Scientist: This antibody Fv covers a largely hydrophobic stretch of strands, bordered by charged loops and a short helix, on a Streptomyces protein containing a Protein NO VEIN C-terminal domain.

The target sequence is: MHRLAGAQPGDDRLGYDFLIHDGDATYLYEVKASIGNSGEFDLGASEVRRASHLKLDETYFIVYVSHVFDRSRRAITVLPNPFAEPELAGYQLISTQMRLRFNLD

The starting binder is: VH: EVQLVQSGAEVKKPGSSVKVSCKASGGNFRTSIFSWVRQAPGQGLEWMGVIILLFDVTDYAQKFQGRVTITADESTSTAYMELSSLRSEDTAVYYCARGDFFTELFGLAYWGQGTLVTVSS VL: NFMLTQPHSVSESPGKTVTISCTRSSGKIWRGFLQWYQQRPGSAPTTVIYRGDKRPSGVPDRFSGSIDSSSNSASLTISGLKTEDEADYYCQSADMRRLYFVFGGGTKLTVL

Structure prediction before any mutation:
């Protein structure tokens, strides 16, 4: 398998698709593909957890791939971490989920 | 060690086309971005376009849209830029430049030696 | 699109420190998309800073980069100036929503 700069794709429990070390810096990339170009995407629990709890030397990026099935219109947008620099991209929160646990003992 | 070696200087007539090659060695070709940048005599750097191999995405500066085609051949580790309908103002040194998408993002860590293209009648 | 504005020229004596500015006209400047290139006369550009403040292997630590969000600008700082630092310096960024690269107009550094 051709190596794509670090972490093996397909382990969504890590909260990112690719990882690269550059000296002491660590860069994390989450790829979000779309058929269209709405600019909307979901972050799962593992991505939220990872992106909101970075170490000092870590940086987390979103790579949004629009028109993923149409080569003539396909484009990428590289976006900042919504939990660190949200104003750079003008993120708007559209929806959320909650998972609750209770203890009656 | 990353190196970029470009094809030799060319003299072209107005209305013709030129295709410049950029042979890459070292690094990971698949995760590379290749950008083409030109510099007219006595002028600054002018971006022409980019190809990102990993995502099969190409984008061009508006000024060159419709005249420029950027391609890459992984089997020969070579990037190409073709500029058509040449004019005298296209006389410039043409550079290929390379970065790794994951390391440099949109940075161009390595540059070719440049290819002088002279357009004259 | 946006523009990157640099001073046309700067000069300083050997051993001193110089700072070259790069101001983004619209949209916020972001270190992840900010590079500096050095071009000596007759030569291809070489990279001295990428991603705002990172140095490629072989670039001396007297070269440093920084971002000032309040002025929407980046700076290249060269300390301990040497005569070999005399060159043109270009900043470069990219549009976040597209792969559209923008170069500054360049700054000629003279070391007197």
């Amino acid at each position: 398998m051709h190596r794509l700069a670090g972490a093996q794709p397909g382990d969504d429990r890590l909260g990112y698709d690719f990882l690269i070390h550059d000296g002491d810096a660590t860069y994390l990339y989450e790829v979000k593909a779309s058929i269209g170009n709405s600019g909307e995407f979901d972050l799962g629990a593992s991505e939220v957890r990872r992106a909101s709890h970075l170490k000092l030397d870590e940086t987390y990026f979103i790579v949004y791939v629009s028109h993923v099935f149409d080569r003539s219109r396909r484009a990428i947008t590289v976006l900042p971490n919504p939990f660190a620099e949200p104003e750079l991209a003008g993120y708007q929160l559209i929806s959320t989920q909650m998972r609750l646990r209770f203890n009656l003992d | 060690e990353v190196q970029l070696v470009q094809s030799g200087a060319e003299v072209k007539k107005p209305g013709s086309s030129v295709k410049v090659s950029c042979k890459a060695s070292g690094g990971n070709f698949r995760t590379s971005i290749f950008s083409w940048v030109r510099q007219a005599p006595g002028q600054g750097l002018e971006w022409m376009g980019v190809i990102i191999l990993l995502f099969d995405v190409t984008d061009y500066a508006q000024k060159f849209q419709g005249r420029v085609t950027i391609t890459a051949d992984e089997s020969t580790s070579t990037a190409y830029m073709e500029l058509s309908s040449l004019r005298s103002e296209d006389t410039a040194v043409y550079y290929c430049a390379r970065g790794d998408f994951f390391t440099e993002l949109f940075g161009l860590a390595y540059w070719g030696q440049g290819t002088l293209v002279t357009v004259s009648s | 699109n946006f523009m990157l504005t640099q001073p046309h020229s700067v000069s300083e004596s050997p051993g001193k420190t110089v700072t070259i500015s790069c101001t983004r006209s619209s949209g916020k400047i972001w270190r992840g998309f900010l590079q500096w290139y050095q071009q000596r006369p007759g030569s291809a550009p070489t990279t001295v800073i990428y991603r705002g403040d990172k140095r490629p292997s072989g670039v001396p630590d007297r070269f440093s980069g920084s971002i000032d969000s309040s002025s929407n600008s980046a700076s290249l700082t060269i300390s301990g100036l040497k005569t070999e630092d005399e060159a043109d310096y270009y900043c470069q960024s990219a549009d976040m929503r597209r792969l559209y690269f923008v170069f500054g107009g360049g700054t000629k550094l003279t070391v007197l």

How should I read the comparisons?

Colleague: Structures and outcomes alike are computed, so each verdict reflects a modelled interface rather than an assay. Each variant is compared with the template, the best design so far. HC and LC mark the binder's heavy and light chains, each numbered sequentially; residues without a chain label belong to the target.

Scientist: What does LC R98Y do?

Colleague: Predicted binding is about the same. Neither side chain makes a lasting target contact from this CDR-L3 position. HC Asp56 gains a backbone hydrogen bond to Arg71, but the template stays.

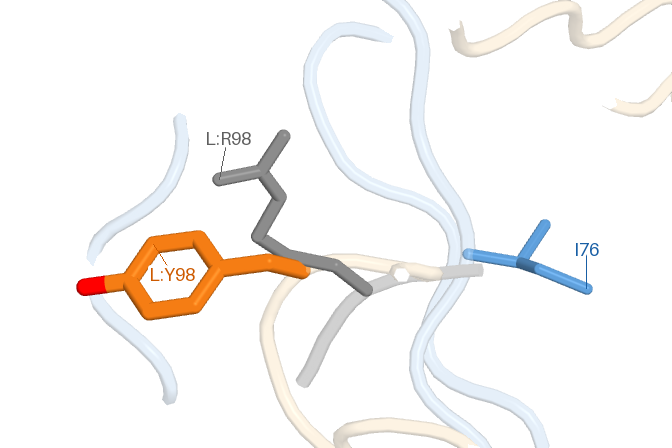
LC R98Y near target Ile76, with the old side chain gray, the new one orange and target residues blue. Here and below, any dashes link polar atoms that lie close in one sampled model; the text goes by what most predictions agree on, which may be fewer bonds.

Scientist: And HC L54H + LC W30Y + LC F33I?

Colleague: Predicted affinity decreases sharply. In the template's CDR-L1, LC Trp30 lies against Phe61, Leu79, Pro80 and Leu88 and hydrogen-bonds to Glu85, while LC Phe33 meets Val78. HC Leu54 has no stable contact. Smaller side chains may cover that patch poorly, but the variant cannot be placed reliably.

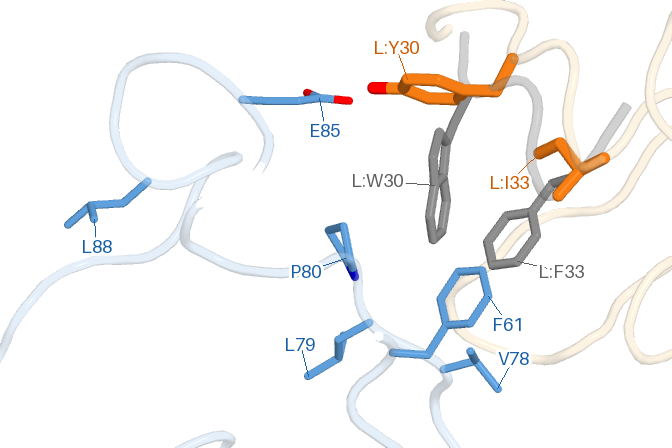
LC W30Y + LC F33I with target Phe61, Val78, Leu79, Pro80, Glu85 and Leu88.

Scientist: What about HC R30K + HC F106N + LC F33L?

Colleague: The modelled interaction gets much weaker. Both phenylalanines rest on Val78 in the template, whereas HC Arg30 holds nothing steadily. Losing both rings plausibly uncovers that valine, though the new arrangement is uncertain.

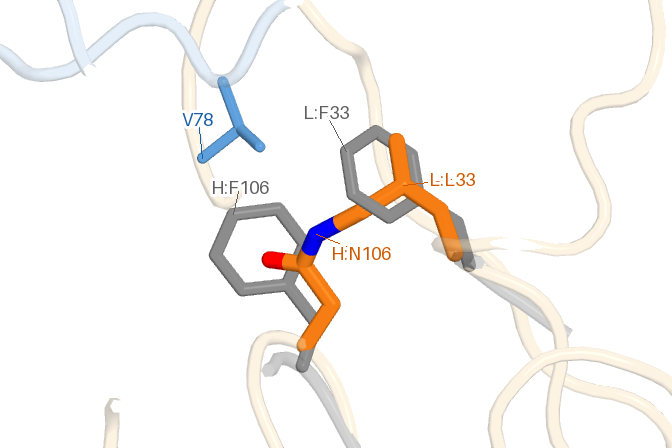
HC F106N + LC F33L around target Val78.

Scientist: How does HC F102L + HC T103G + LC R97T fare?

Colleague: The predicted effect is strongly negative, leaving no dependable pose. In the template, HC Phe102 of CDR-H3 sits against Phe18, Ile20 and Tyr29, HC Thr103 touches Asp22, and LC Arg97 hydrogen-bonds to the Ala89 backbone. All three side chains shrink, so any could be responsible.

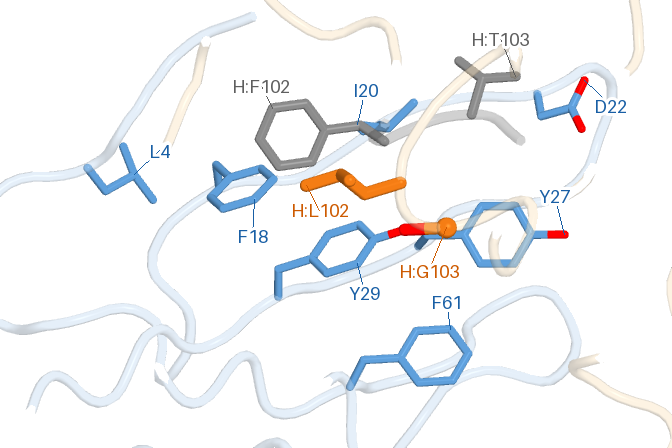
HC F102L + HC T103G with target Phe18, Ile20, Asp22 and Tyr29.

Scientist: And HC T31S + HC V57Y + HC T103G?

Colleague: Predicted binding is far weaker. Beforehand, HC Thr31 grazes Leu4, HC Val57 lies against Arg74 and Ala75, and HC Thr103 meets Asp22. Tyrosine might crowd its site and glycine might loosen CDR-H3, but no trustworthy structure settles this.

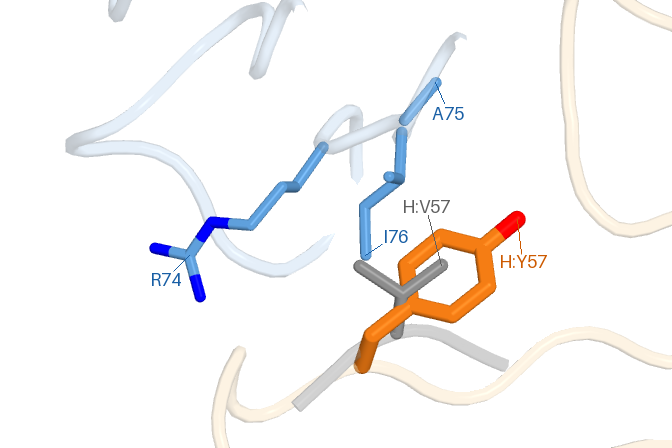
HC V57Y beside target Arg74, Ala75 and Ile76.

Scientist: What happens with HC F101W + LC F33N + LC R51Y?

Colleague: These swaps are expected to reduce affinity greatly. HC Phe101 normally nestles among Val63, Ile76 and Val78, and LC Phe33 shares Val78. LC Arg51 lies along Tyr27 and Phe61 and hydrogen-bonds to Tyr29. The new contacts are unresolved; extra bulk or misplaced polarity could each spoil the fit.

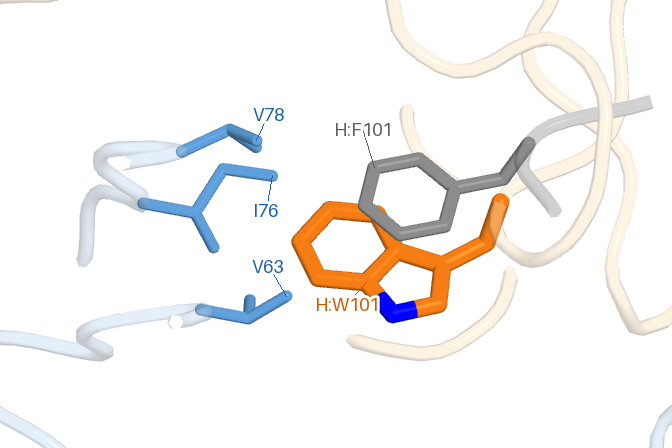
HC F101W laid onto the template's pose, with target Val63, Ile76 and Val78.

Scientist: What of HC D56N + HC F101Y + LC L99I?

Colleague: Predicted affinity drops steeply, and the binder's placement becomes uncertain. Neutral asparagine cannot keep HC Asp56's salt bridges to Arg71 and Arg74. Tyrosine brings a hydroxyl to a hydrophobic site, and isoleucine reshapes the side chain that LC Leu99 rests on Ile76. Their effects cannot be separated.

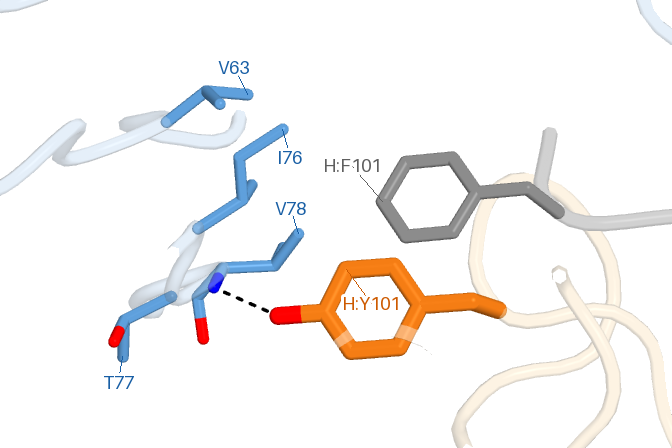
HC F101Y with target Val63, Ile76, Thr77 and Val78.

Scientist: And HC I52V + HC F101N + LC L99V?

Colleague: The modelled interaction weakens greatly. All three original residues touch Ile76, and each replacement is smaller, one also polar. They probably leave this strand poorly covered, although no reliable pose shows it.

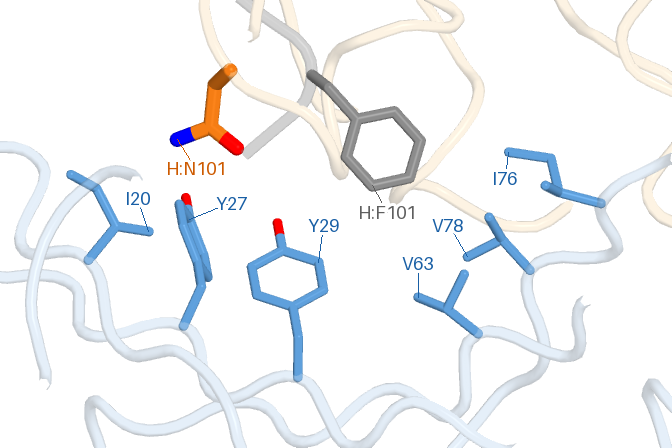
HC F101N laid onto the template's pose, with target residues including Val63, Ile76 and Val78.

Scientist: What does HC V57H do alone?

Colleague: Predicted binding is weaker. Valine contacts Arg74 and Ala75; histidine contacts Arg74 and Ile76 and hydrogen-bonds to Arg74. HC Asp56 gains a backbone hydrogen bond to Arg71 but loses its Arg74 salt bridge, while HC Ile52 leaves Ile76 and HC Phe55 leaves Val65. The larger residue seems to gain contacts at its neighbours' expense.

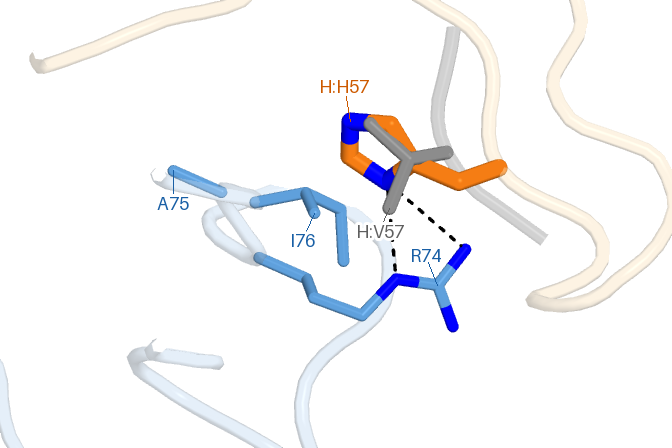
HC V57H beside target Arg74, Ala75 and Ile76.

Scientist: How about HC R30T + LC F33I + LC R51G?

Colleague: There is a large decrease in predicted affinity. Glycine removes the LC Arg51 side chain that engages Tyr27, Tyr29 and Phe61, and isoleucine replaces the ring on Val78. These seem likelier causes than losing HC Arg30, which lacks a steady partner, but the variant's geometry is unclear.

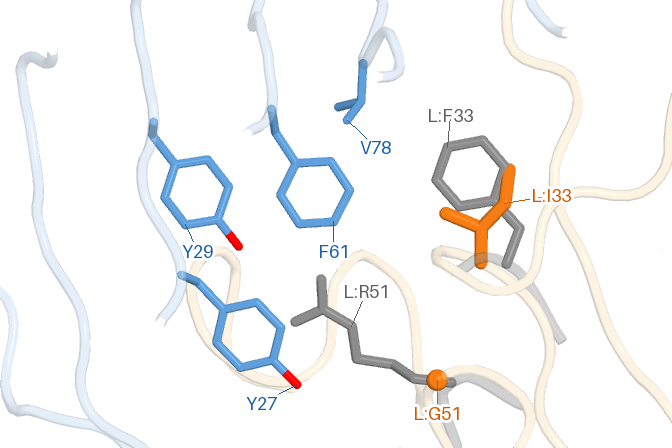
LC R51G + LC F33I with target Tyr27, Tyr29, Phe61 and Val78.

Scientist: And HC T58Y?

Colleague: Predicted affinity increases. Threonine at this CDR-H2 position has no consistent target contact, whereas tyrosine leans on Arg71. An aromatic ring suits arginine's flat, charged end, which may explain the gain. This variant becomes the template.

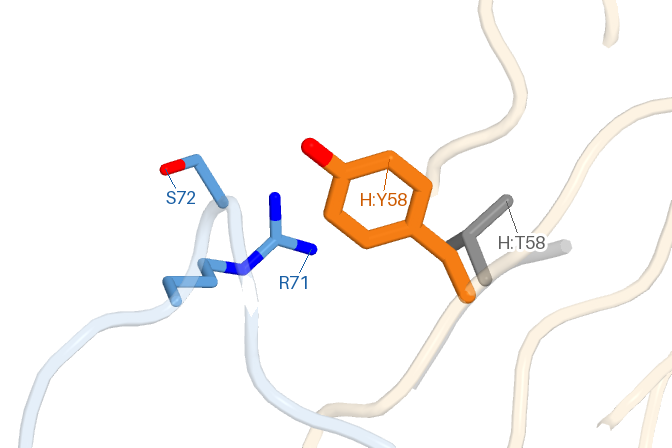
HC T58Y beside target Arg71 and Ser72.

Scientist: What comes of HC T103R + HC E104H + HC G107A?

Colleague: The modelled interaction gets stronger. Where threonine simply touches Asp22, HC Arg103 adds a salt bridge to it, contacts Ile20 and hydrogen-bonds to the His21 backbone. LC Lys54 also engages Asp22. HC positions 104 and 107 make no steady contact before or after. Arginine looks the likeliest contributor, though it is not isolated. All three swaps carry forward.

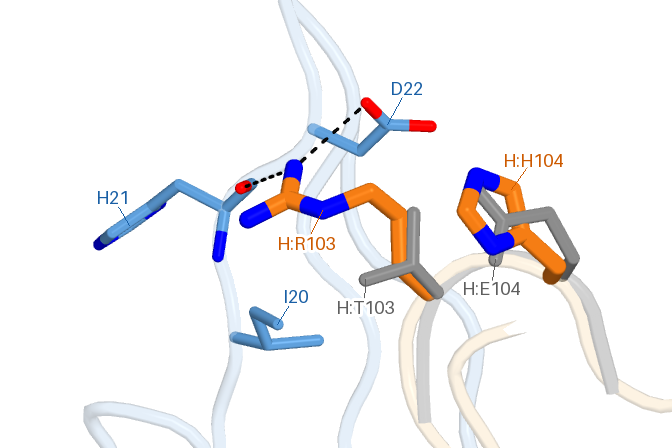
HC T103R + HC E104H with target Ile20, His21 and Asp22.

Scientist: And HC N28D + HC I51V + HC F101L?

Colleague: Predicted binding is much weaker. HC Leu101 keeps Ile76 but loses Val63 and Val78, suggesting it cannot span the patch. HC Asp28 newly brushes Leu4 and Ala5, HC Val51 loses a faint Arg71 contact, and LC Lys54 loses its packing and hydrogen bond with Asp22. New hydrogen bonds from CDR-H2 to Arg71 and Arg74 apparently do not compensate.

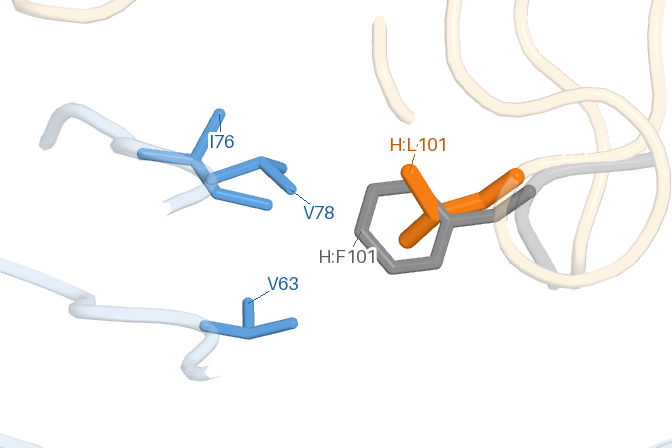
HC F101L with target Val63, Ile76 and Val78.

Scientist: What about the reversal, HC Y58T?

Colleague: Its predicted effect is negative. Threonine only skims Arg71, where tyrosine rests against it. Although HC Phe55 gains a backbone hydrogen bond to Arg74, the ring appears useful in this template too, and it stays.

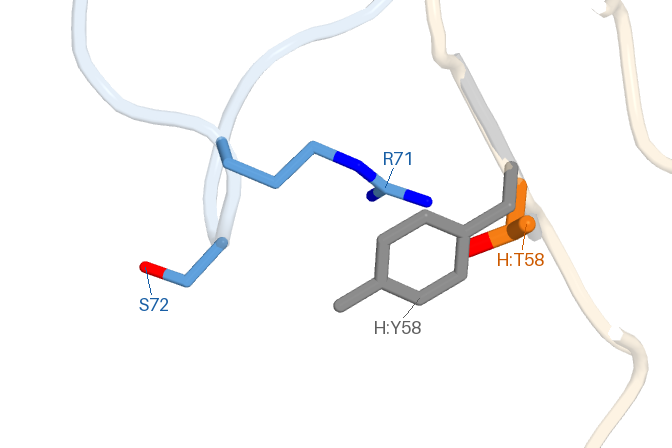
HC Y58T beside target Arg71 and Ser72.

Scientist: How does HC I52L + LC G32A + LC K54R fare?

Colleague: The combination is expected to enhance affinity. In CDR-L2, LC Arg54 keeps lysine's salt bridge to Asp22 and hydrogen bond to its backbone, no longer packs against it, and adds a salt bridge to Asp24. LC Ala32 reaches Phe61, which glycine does not. These gains may outweigh HC Leu52's fainter contact with Ile76 and LC Met96's loss of Ala89. All three swaps enter the template.

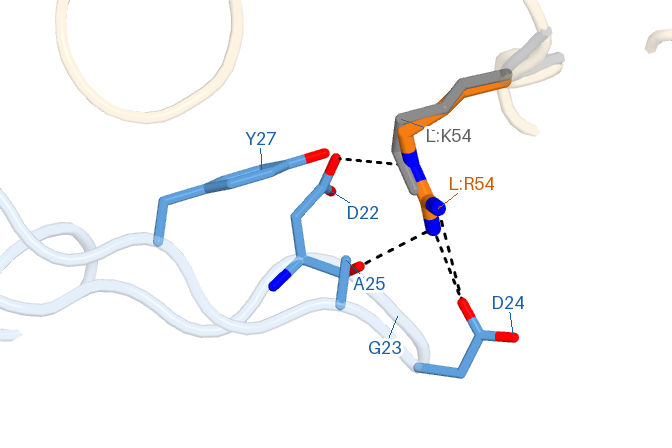
LC K54R with target Asp22, Gly23, Asp24, Ala25 and Tyr27.

Scientist: And HC F102L + HC R103G + LC M96R?

Colleague: Predicted affinity falls substantially. HC Leu102 keeps most of phenylalanine's contacts but loses Ala7. HC Gly103 gives up the Asp22 salt bridge and His21 hydrogen bond. LC Arg96 stays on Leu88 and hydrogen-bonds to its backbone, but loses methionine's Leu79 contact. LC Arg51 also leaves Phe61, and LC Arg54 leaves Asp24. Lost charge pairing and thinner packing probably both matter.

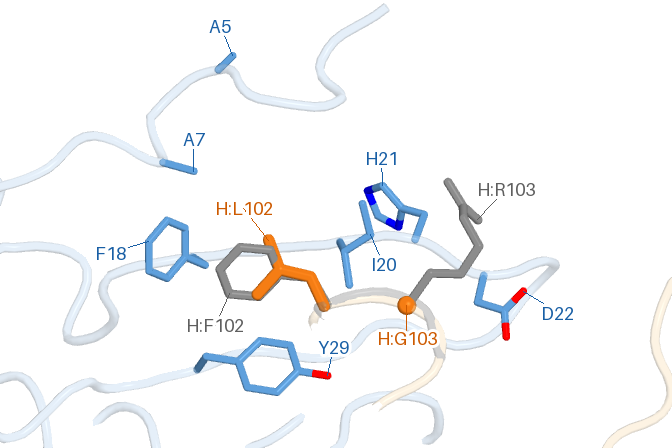
HC F102L + HC R103G with target Ala7, Phe18, Ile20, His21, Asp22 and Tyr29.

Scientist: What does HC I33L do?

Colleague: The modelled interaction is essentially unchanged. Neither residue steadily touches the target from this CDR-H1 position, and the template keeps isoleucine.

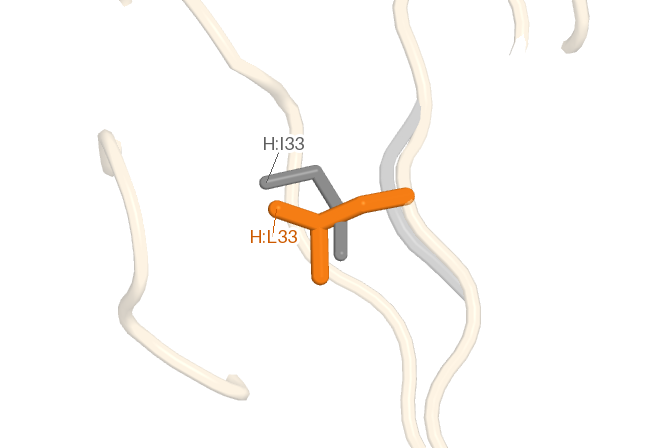
HC I33L, with no target residue close enough to draw.

Scientist: Which design is best overall?

Colleague: The one carrying HC I52L + HC T58Y + HC T103R + HC E104H + HC G107A + LC G32A + LC K54R. Its predicted binding is far stronger than the starting design's, and its interface is modelled with confidence.

Its sequence is: VH: EVQLVQSGAEVKKPGSSVKVSCKASGGNFRTSIFSWVRQAPGQGLEWMGVILLLFDVYDYAQKFQGRVTITADESTSTAYMELSSLRSEDTAVYYCARGDFFRHLFALAYWGQGTLVTVSS VL: NFMLTQPHSVSESPGKTVTISCTRSSGKIWRAFLQWYQQRPGSAPTTVIYRGDRRPSGVPDRFSGSIDSSSNSASLTISGLKTEDEADYYCQSADMRRLYFVFGGGTKLTVL

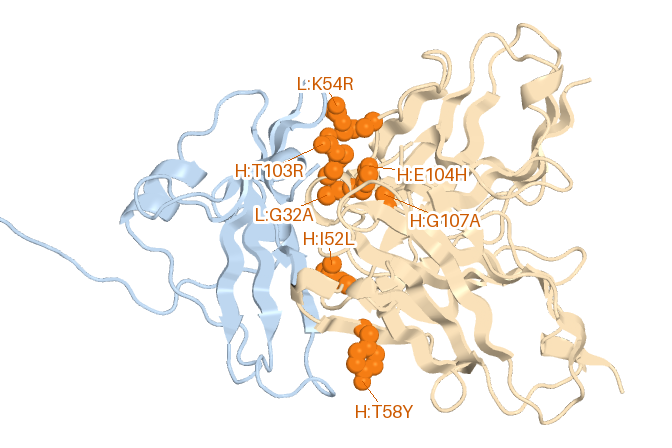
The whole final complex, with the target pale blue, the binder pale orange and side chains that differ from the start as orange spheres.

Scientist: So what does this target want from a binder?

Colleague: The predictions favor an aromatic, hydrophobic centre: HC Phe55 and HC Phe101 over Val63 and Ile76, HC Phe102 against Phe18, Ile20 and Tyr29, HC Leu105, HC Phe106 and LC Phe33 around Val78, and LC Trp30 reaching from Phe61 to Leu88. LC Arg51 lies along the target's neighbouring rings.

At the rim, they favor complementary chemistry: arginines at HC 103 and LC 54 for the acidic edge around Asp22 and Asp24, aspartate at HC 56 for Arg71 and Arg74, and tyrosine at HC 58 against Arg71.

They disfavor histidine in place of the compact HC Val57. They also argue against resizing the central rings or making them polar, and against glycine at HC 103 or LC 51, though those warnings rest on combined swaps.